# Side-chain swaps in a minibinder against a cyclic nucleotide-binding domain-containing protein

The target is a cyclic nucleotide-binding domain-containing protein from Bacteroidota.

Target sequence: MEEFWKYINRYATISTAAQEAWQELLKEQKLARHEHLLLEGAIPRRVHFIKKGLLSYFYTDKDGAMVIKKFFPEQTLVASTSAMLLKQPSKFTIQALEETEIISYPFEQFSRLTAQFPDIARFYIHYLEQHWVIEKEIGEISLKHETAGQRYAEFKQNHPQLLQRLKLHHIASYLGITPTQLSRIRAEL

Starting binder: MRAAAREIARKVRNSANLTPEEFREYIRLAKRLIAELRPRTETEIVILHIFRLSEREFKNQLAALQ

This is the structural model for those sequences.
Amino acid sequence: MEEFWKYINRYATISTAAQEAWQELLKEQKLARHEHLLLEGAIPRRVHFIKKGLLSYFYTDKDGAMVIKKFFPEQTLVASTSAMLLKQPSKFTIQALEETEIISYPFEQFSRLTAQFPDIARFYIHYLEQHWVIEKEIGEISLKHETAGQRYAEFKQNHPQLLQRLKLHHIASYLGITPTQLSRIRAEL
Amino acid sequence: MRAAAREIARKVRNSANLTPEEFREYIRLAKRLIAELRPRTETEIVILHIFRLSEREFKNQLAALQ
């Protein structure tokens, strides 16, 4: 649990009372490689922290092709956030790419804690702003101004450890290109 | 993301360092966008959620000062 609280504290200082209340909601779980944590179509109810391992976050397009939106390595939170907020079926699947250990908590009970504890509310607001406003704006600018080669170079620079852990087709799907195109880009760099 | 949501995203980048006057402006813009937006994207849904949370916390802080 120390890793979880270290992560949370990056966004806000959490009082002992708030931490104790939130800790009562936490459950540890192991996932086998390729195990589905959330299937497209299911109503998402939990938030997950990756203690060890790697999860993918993707949807299947009309042609049955996997479209990866994000990878979640150690020290990240993952949820199908908009569907969870709306209590609607998820558009996304969450799947383990490796044997994975998570710490998860139910969103509804967490939501009540944000109303009860101002410091938990502060964490939640800062987390959402960083990952759903700031990161999304930066990603949109990148798509408008960057080539696939530039996006790969950034991915390689920002996530060098993921290159060793991912298959070519996972990276290609994430960048929005074919594996053949990615092979050509990698040969040039 | 629509132009209004982009403007708010730009202001949110500095939310941790807002003066009281900047915070009031932030809340004013949020209320205007809540009235104008019909959220259709994931990001817009989360932005509205952030504003509802922020407004609740502001009201709670005012009540705590009484």
């Amino acid at each position: 649990m120390e890793e979880f609280w270290k992560y949370i504290n990056r966004y806000a200082t959490i009082s002992t009372a708030a931490q104790e209340a939130w800790q009562e909601l936490l459950k540890e779980q192991k996932l086998a490689r390729h195990e589905h944590l959330l299937l497209e179509g299911a109503i998402p109810r939990r938030v997950h922290f990756i203690k060890k391992g790697l999860l993918s976050y993707f949807y299947t397009d009309k042609d049955g092709a996997m479209v990866i939106k994000k990878f979640f390595p150690e020290q990240t939170l993952v949820a199908s956030t908009s569907a969870m907020l709306l209590k609607q079926p998820s558009k996304f699947t969450i799947q383990a790419l490796e044997e994975t250990e998570i710490i998860s908590y139910p969103f509804e009970q967490f939501s009540r804690l944000t109303a009860q504890f101002p410091d938990i509310a502060r964490f939640y607001i800062h987390y959402l702003e960083q990952h759903w406003v700031i990161e999304k704006e930066i990603g949109e600018i990148s798509l408008k101004h960057e080539t696939a080669g530039q996006r790969y170079a950034e991915f390689k620079q920002n996530h060098p450890q993921l290159l060793q852990r991912l298959k070519l087709h996972h990276i290609a799907s994430y960048l929005g290109i074919t594996p053949t195109q990615l092979s050509r880009i990698r040969a040039e760099l | 993301m629509r132009a209004a949501a982009r403007e708010i995203a730009r202001k949110v980048r500095n939310s941790a360092n807002l003066t009281p006057e900047e915070f009031r402006e932030y809340i004013r813009l949020a209320k205007r966008l809540i009235a104008e937006l019909r959220p259709r994207t994931e990001t817009e849904i989360v932005i509205l959620h952030i504003f509802r949370l922020s407004e609740r916390e502001f009201k709670n802080q005012l009540a705590a000062l009484q």

All structures and outcomes here are computed, with a model's prediction deciding each comparison in place of a measurement.

## Leucine in place of Arg56

Leucine in place of Arg56, in the binder's third helix, is predicted to impair binding severely. The arginine hydrogen-bonds to target Thr114, including its backbone, and rests against target Ala115. Leucine's side chain cannot make such bonds, which may be why the model finds no reliable placement for this candidate. The starting binder remains the template, the best design so far.

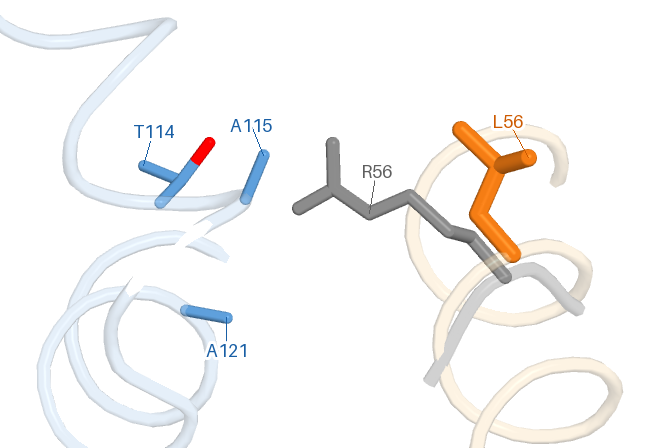
Leucine (new, orange) in place of binder Arg56 (old, gray), with target Thr114, Ala115 and Ala121 (blue). Each close-up shows one of several predicted models, with close polar atoms joined by dashes; a bond that most other predictions lack is treated as absent in the text.

## Glutamine in place of Arg56

With glutamine in place of Arg56, the candidate ranks far worse, and its position on the target is uncertain. Glutamine can donate hydrogen bonds but is shorter and uncharged, suggesting that polarity alone cannot reproduce this template's hold on target Thr114.

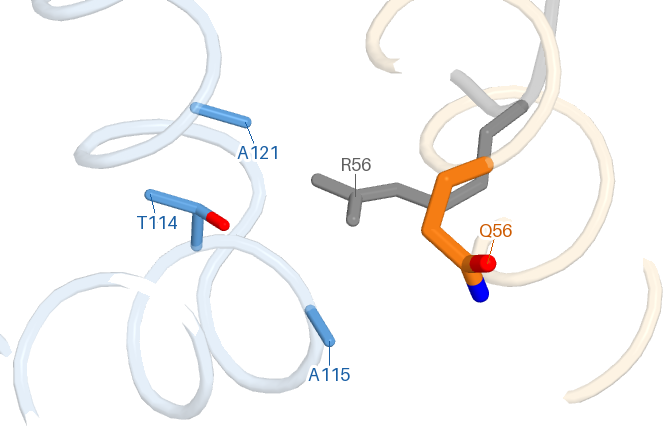
Glutamine in place of binder Arg56, with target Thr114, Ala115 and Ala121.

## Lysine in place of Arg10

Lysine in place of Arg10, in the first helix, leaves predicted binding about the same. The arginine only grazes target Glu137, and lysine keeps the charge without any persistent contact, so little seems to be at stake. The swap is not kept.

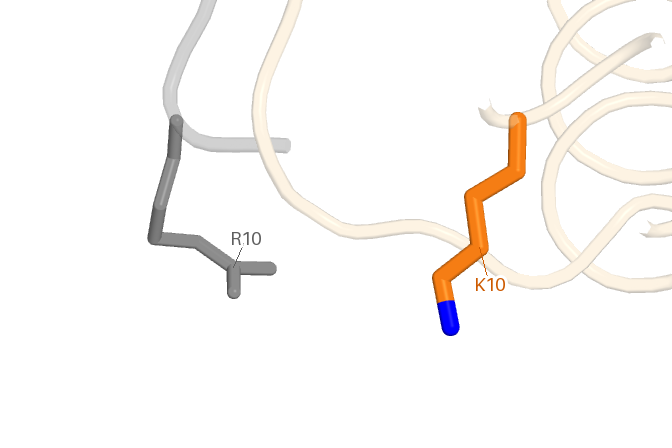
Lysine in place of binder Arg10, with the old binder overlaid on the new pose and no target residue close enough to draw.

## Serine in place of Ala9 and lysine in place of Arg56

Serine in place of Ala9 and lysine in place of Arg56 make the candidate much less likely to bind, by the model. No dependable complex emerges. Serine adds polarity where the first helix meets target Val133, while lysine lacks arginine's branched hydrogen-bonding tip beside target Thr114. Either swap could be responsible.

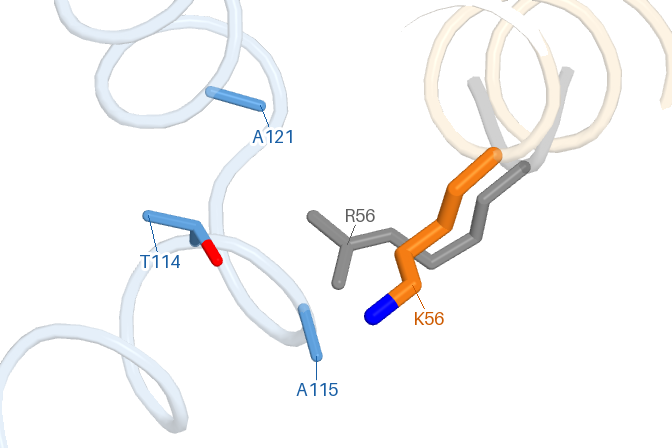
Lysine in place of binder Arg56, with target Thr114, Ala115 and Ala121.

## Glutamate in place of Arg24

Glutamate in place of Arg24, in the second helix, is predicted to improve binding. Neither side chain touches the target consistently, so the contacts do not explain the gain from this charge reversal. The candidate becomes the template.

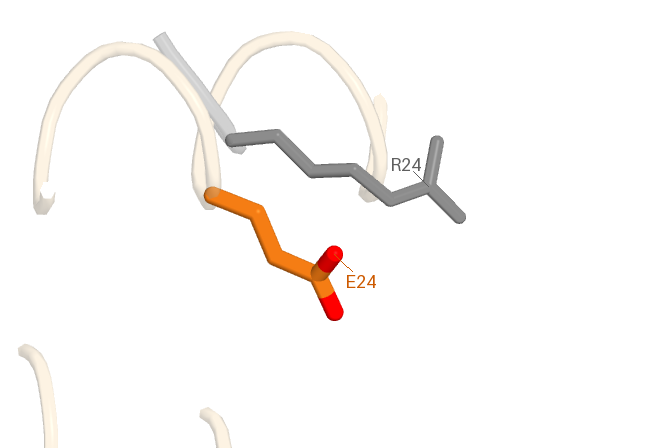
Glutamate in place of binder Arg24, with the old binder overlaid on the new pose and no target residue close enough to draw.

## Tyrosine in place of Arg2 and lysine in place of Arg40

Tyrosine in place of Arg2, in the first helix, and lysine in place of Arg40, in a loop, yield a candidate that ranks far better. Arg2 has no stable partner, whereas the tyrosine lies against target Val133, Lys136, Glu137 and Glu140 and hydrogen-bonds to Glu140. Binder Ala5, Arg6 and Ala9 also gain packing against target Val133, Ile134 and Glu129, respectively.

Position 40 has no lasting contact before or after, so the ring plausibly drives the gain by seating the first helix, although the swaps are not tested separately. Both enter the template.

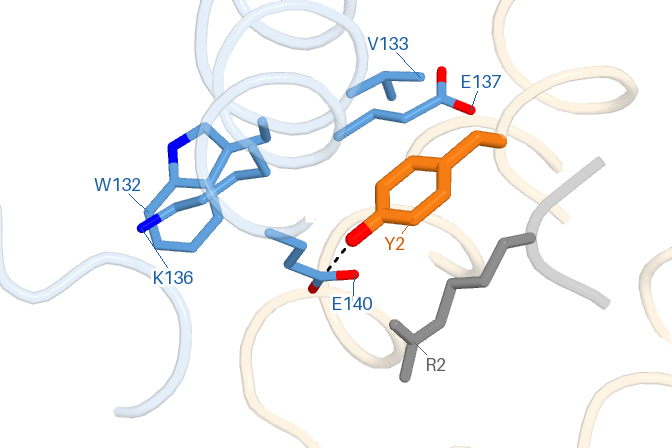
Tyrosine in place of binder Arg2, with the old binder overlaid on the new pose beside target Trp132, Val133, Lys136, Glu137 and Glu140.

## Aspartate in place of Arg13 and methionine in place of Leu53

Together, aspartate in place of Arg13 and methionine in place of Leu53 are predicted to impair binding greatly. In the template, Arg13 of the first helix leans on target His126 and forms a salt bridge with Glu129, while Leu53 of the third meets target Tyr124 and Ile125. The candidate has no well-defined binding position. Aspartate may repel Glu129, or flexible methionine may fit less snugly.

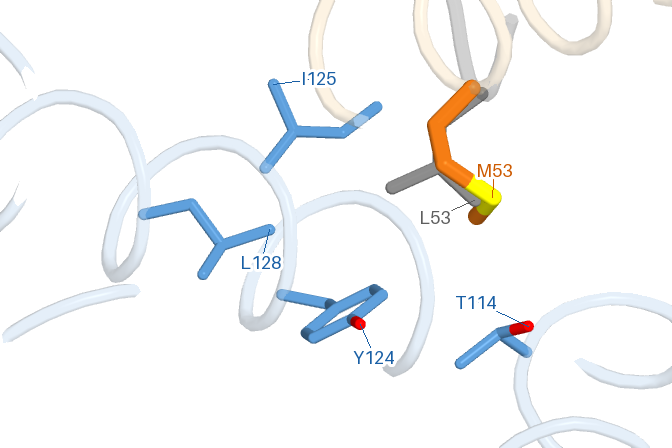
Methionine in place of binder Leu53, with target Thr114, Tyr124, Ile125 and Leu128.

## Glutamate in place of Ile50

The candidate with glutamate in place of Ile50 ranks far worse. This third-helix isoleucine sits against target Leu128, and after the swap the model cannot settle on a bound arrangement. Burying a charge against a hydrophobic side chain is the likely cost.

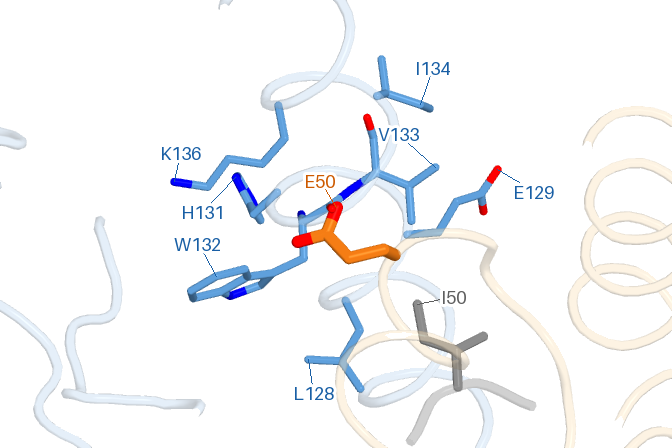
Glutamate in place of binder Ile50, overlaid on the earlier pose, with target Leu128, Glu129, His131, Trp132, Val133, Ile134 and Lys136.

## Lysine in place of Tyr2 and tyrosine in place of Arg56

With lysine in place of Tyr2 and tyrosine in place of Arg56, binding is much less likely, by the model. The swaps remove both the ring beside target Val133 and Glu140 and the arginine bonded to target Thr114. No trustworthy complex is predicted, and their effects cannot be separated.

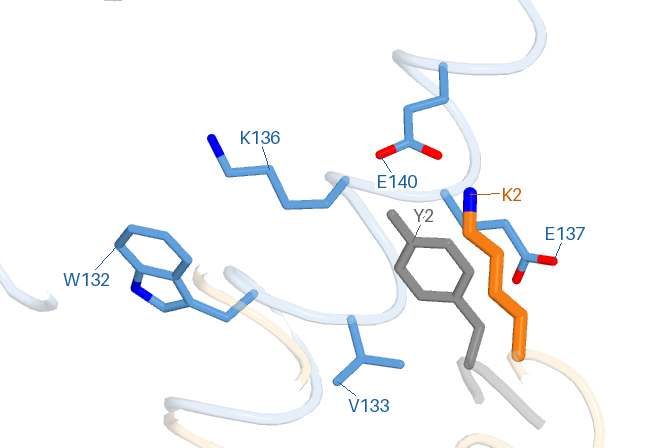
Lysine in place of binder Tyr2, overlaid on the earlier pose, with target Trp132, Val133, Lys136, Glu137 and Glu140.

## Valine in place of Asn60

Valine in place of Asn60, late in the third helix, ranks far worse. Asparagine just brushes target Ala115, valine holds no regular contact, and binder Arg6 gains a salt bridge to target Glu137. These changes do not account for so large a drop, though valine's modest helix-forming tendency might contribute.

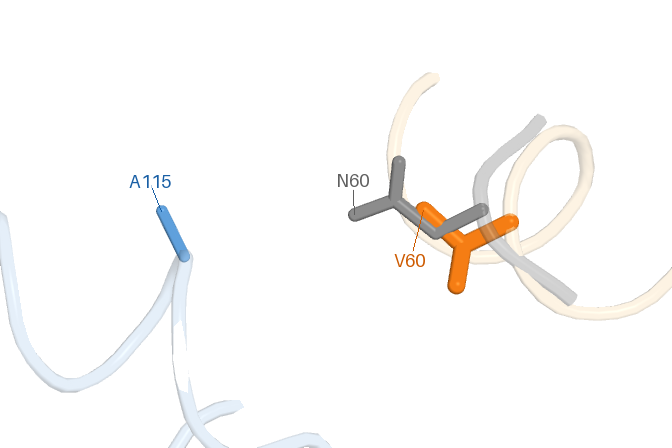
Valine in place of binder Asn60, with target Ala115.

## Asparagine in place of Ala9

Asparagine in place of Ala9 is predicted to impair binding sharply. Alanine fits against target Glu129, which asparagine hardly contacts. Binder Val12 and Arg13 also lose their packing against target Ile125 and His126, suggesting that the larger, polar side chain disturbs the seating of the first helix.

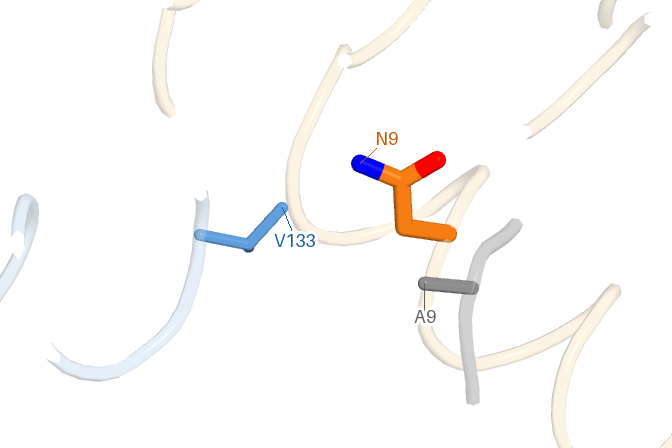
Asparagine in place of binder Ala9, with the old binder overlaid on the new pose beside target Val133.

## Histidine in place of Tyr2

Histidine in place of Tyr2 makes the candidate far less likely to bind, by the model. It retains a hydrogen bond to target Glu140 but loses tyrosine's packing, and the packing gained earlier by binder Ala5, Arg6 and Ala9 disappears. New contacts from binder Arg13 to target Glu129 and binder Glu42 to target Trp132 do not compensate. The hydrogen bond alone appears insufficient.

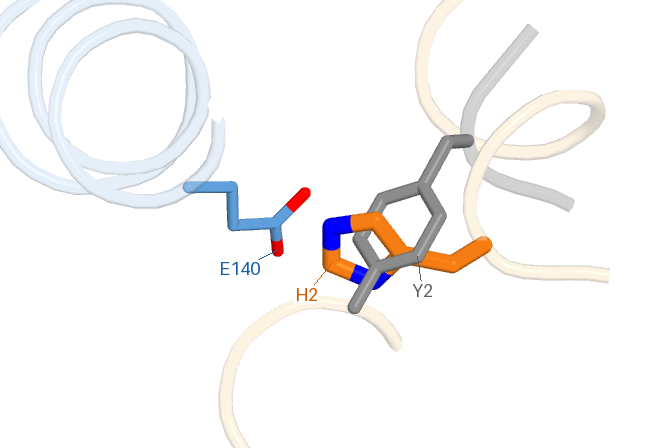
Histidine in place of binder Tyr2, with the old binder overlaid on the new pose beside target Glu140.

## Tyrosine in place of Glu57

With tyrosine in place of Glu57, in the third helix, the candidate ranks better. Glutamate touches target Ala121, whereas tyrosine lies against target Pro118 and Arg122 and hydrogen-bonds to the latter. The broad ring probably suits proline and the nonpolar stem of arginine.

Binder Val12 also meets target Arg122, and binder Asn60 bonds to the backbone of target Ala115. In exchange, binder Thr43 leaves target Lys136, and binder Arg56 loses its bond to the target Thr114 backbone. This candidate becomes the template.

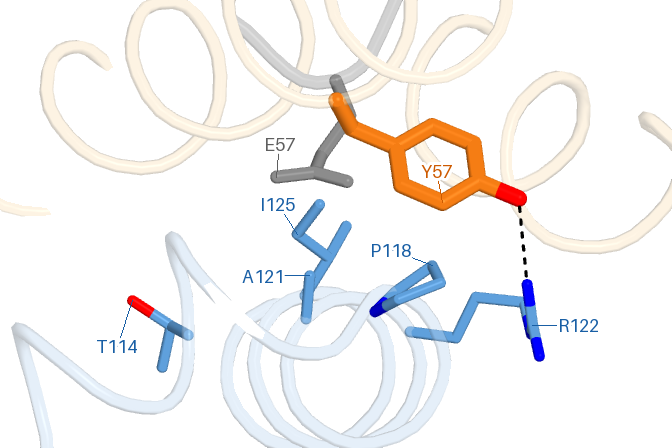
Tyrosine in place of binder Glu57, with target Thr114, Pro118, Ala121, Arg122 and Ile125.

## Serine in place of Arg13 and methionine in place of Arg56

Serine in place of Arg13 and methionine in place of Arg56 leave the ranking essentially unchanged. Serine gives up the salt bridge to target Glu129 but hydrogen-bonds to target His126, and methionine covers target Thr114 and Ala115 without a hydrogen bond. Binder Arg6 and Ile47 gain contacts with target Glu129 and Val133, respectively.

Methionine's long, flexible chain may substitute where earlier replacements cannot, or binder Tyr57 or Ser13 may offset the loss of arginine. Neither swap is kept.

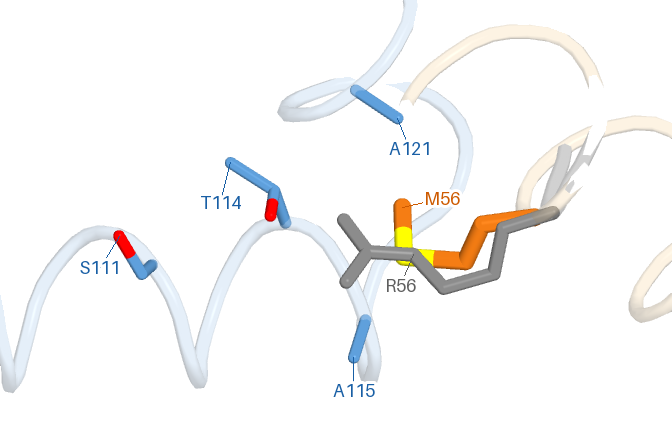
Methionine in place of binder Arg56, with target Ser111, Thr114, Ala115 and Ala121.

## Arginine in place of Tyr2 and isoleucine in place of Val46

Arginine in place of Tyr2 and isoleucine in place of Val46 have little net effect on predicted binding. Unlike in the starting binder, Arg2 now lies along target Val133 and Glu137 and forms a salt bridge with Glu140. In the third helix, isoleucine keeps valine's contacts with target Leu128 and Trp132 and adds Thr81 and Ser82. Binder Glu42 gains a salt bridge to target Lys136, while binder Ala5 loses target Val133. Gains may mask losses, and the template stands.

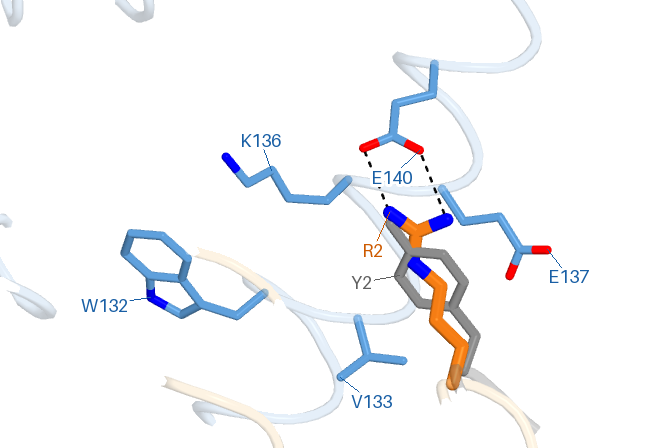
Arginine in place of binder Tyr2, with target Trp132, Val133, Lys136, Glu137 and Glu140.

## Methionine in place of Tyr2

Methionine in place of Tyr2 ranks about level with the template and is not adopted. It preserves packing against target Val133 and Glu137 while losing contact with Glu140. Alongside the histidine result on the preceding template, this suggests that packing matters more here than the hydrogen bond.

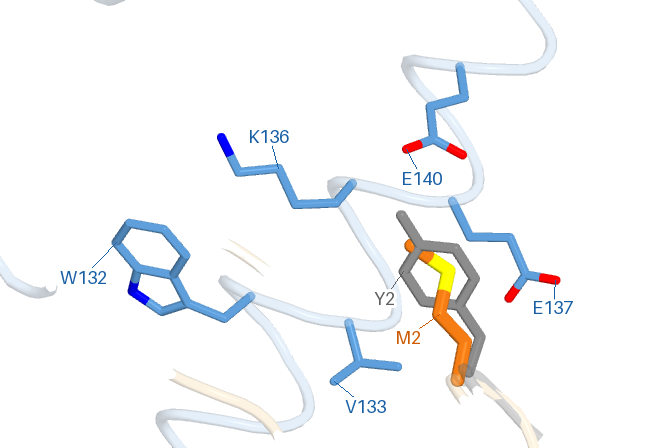
Methionine in place of binder Tyr2, with target Trp132, Val133, Lys136, Glu137 and Glu140.

## The final design and what the predictions favor

The best design carries Tyr2, Glu24, Lys40 and Tyr57. It ranks far better than the starting binder, and its interface is predicted with confidence.

Final binder: MYAAAREIARKVRNSANLTPEEFEEYIRLAKRLIAELRPKTETEIVILHIFRLSERYFKNQLAALQ

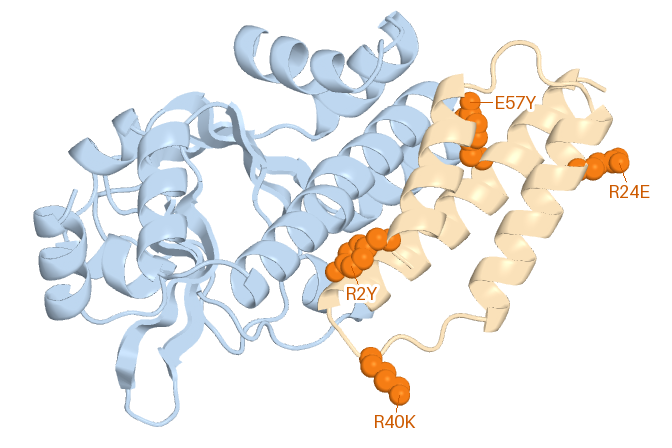
The final complex, with the target pale blue, the binder pale orange and side chains that differ from the start as orange spheres.

The predictions favor a largely hydrophobic center on the binder's third helix. Ile45, Val46, His49, Ile50 and Leu53 cover target Leu85, Leu86, Tyr124, Ile125, Leu128 and Trp132, while binder Glu42 hydrogen-bonds to target Ser82, although most of these positions are not tested alone. Farther along, the model prefers Tyr57 against target Pro118 and Arg122, Asn60 beside target Ala115, and Arg56 reaching target Thr114. Methionine is tolerated at 56 in the one setting tried, with Tyr57 and Ser13.

On the first helix, the predictions favor a side chain at position 2 that packs along target Val133 and Glu137, such as tyrosine or methionine, and a small alanine at 9. Away from the interface, Glu24 is favored for reasons the contacts do not reveal. The swaps to avoid, by the model, are histidine at 2, asparagine at 9, glutamate at 50, valine at 60 and, at least in the starting binder, leucine or glutamine at 56.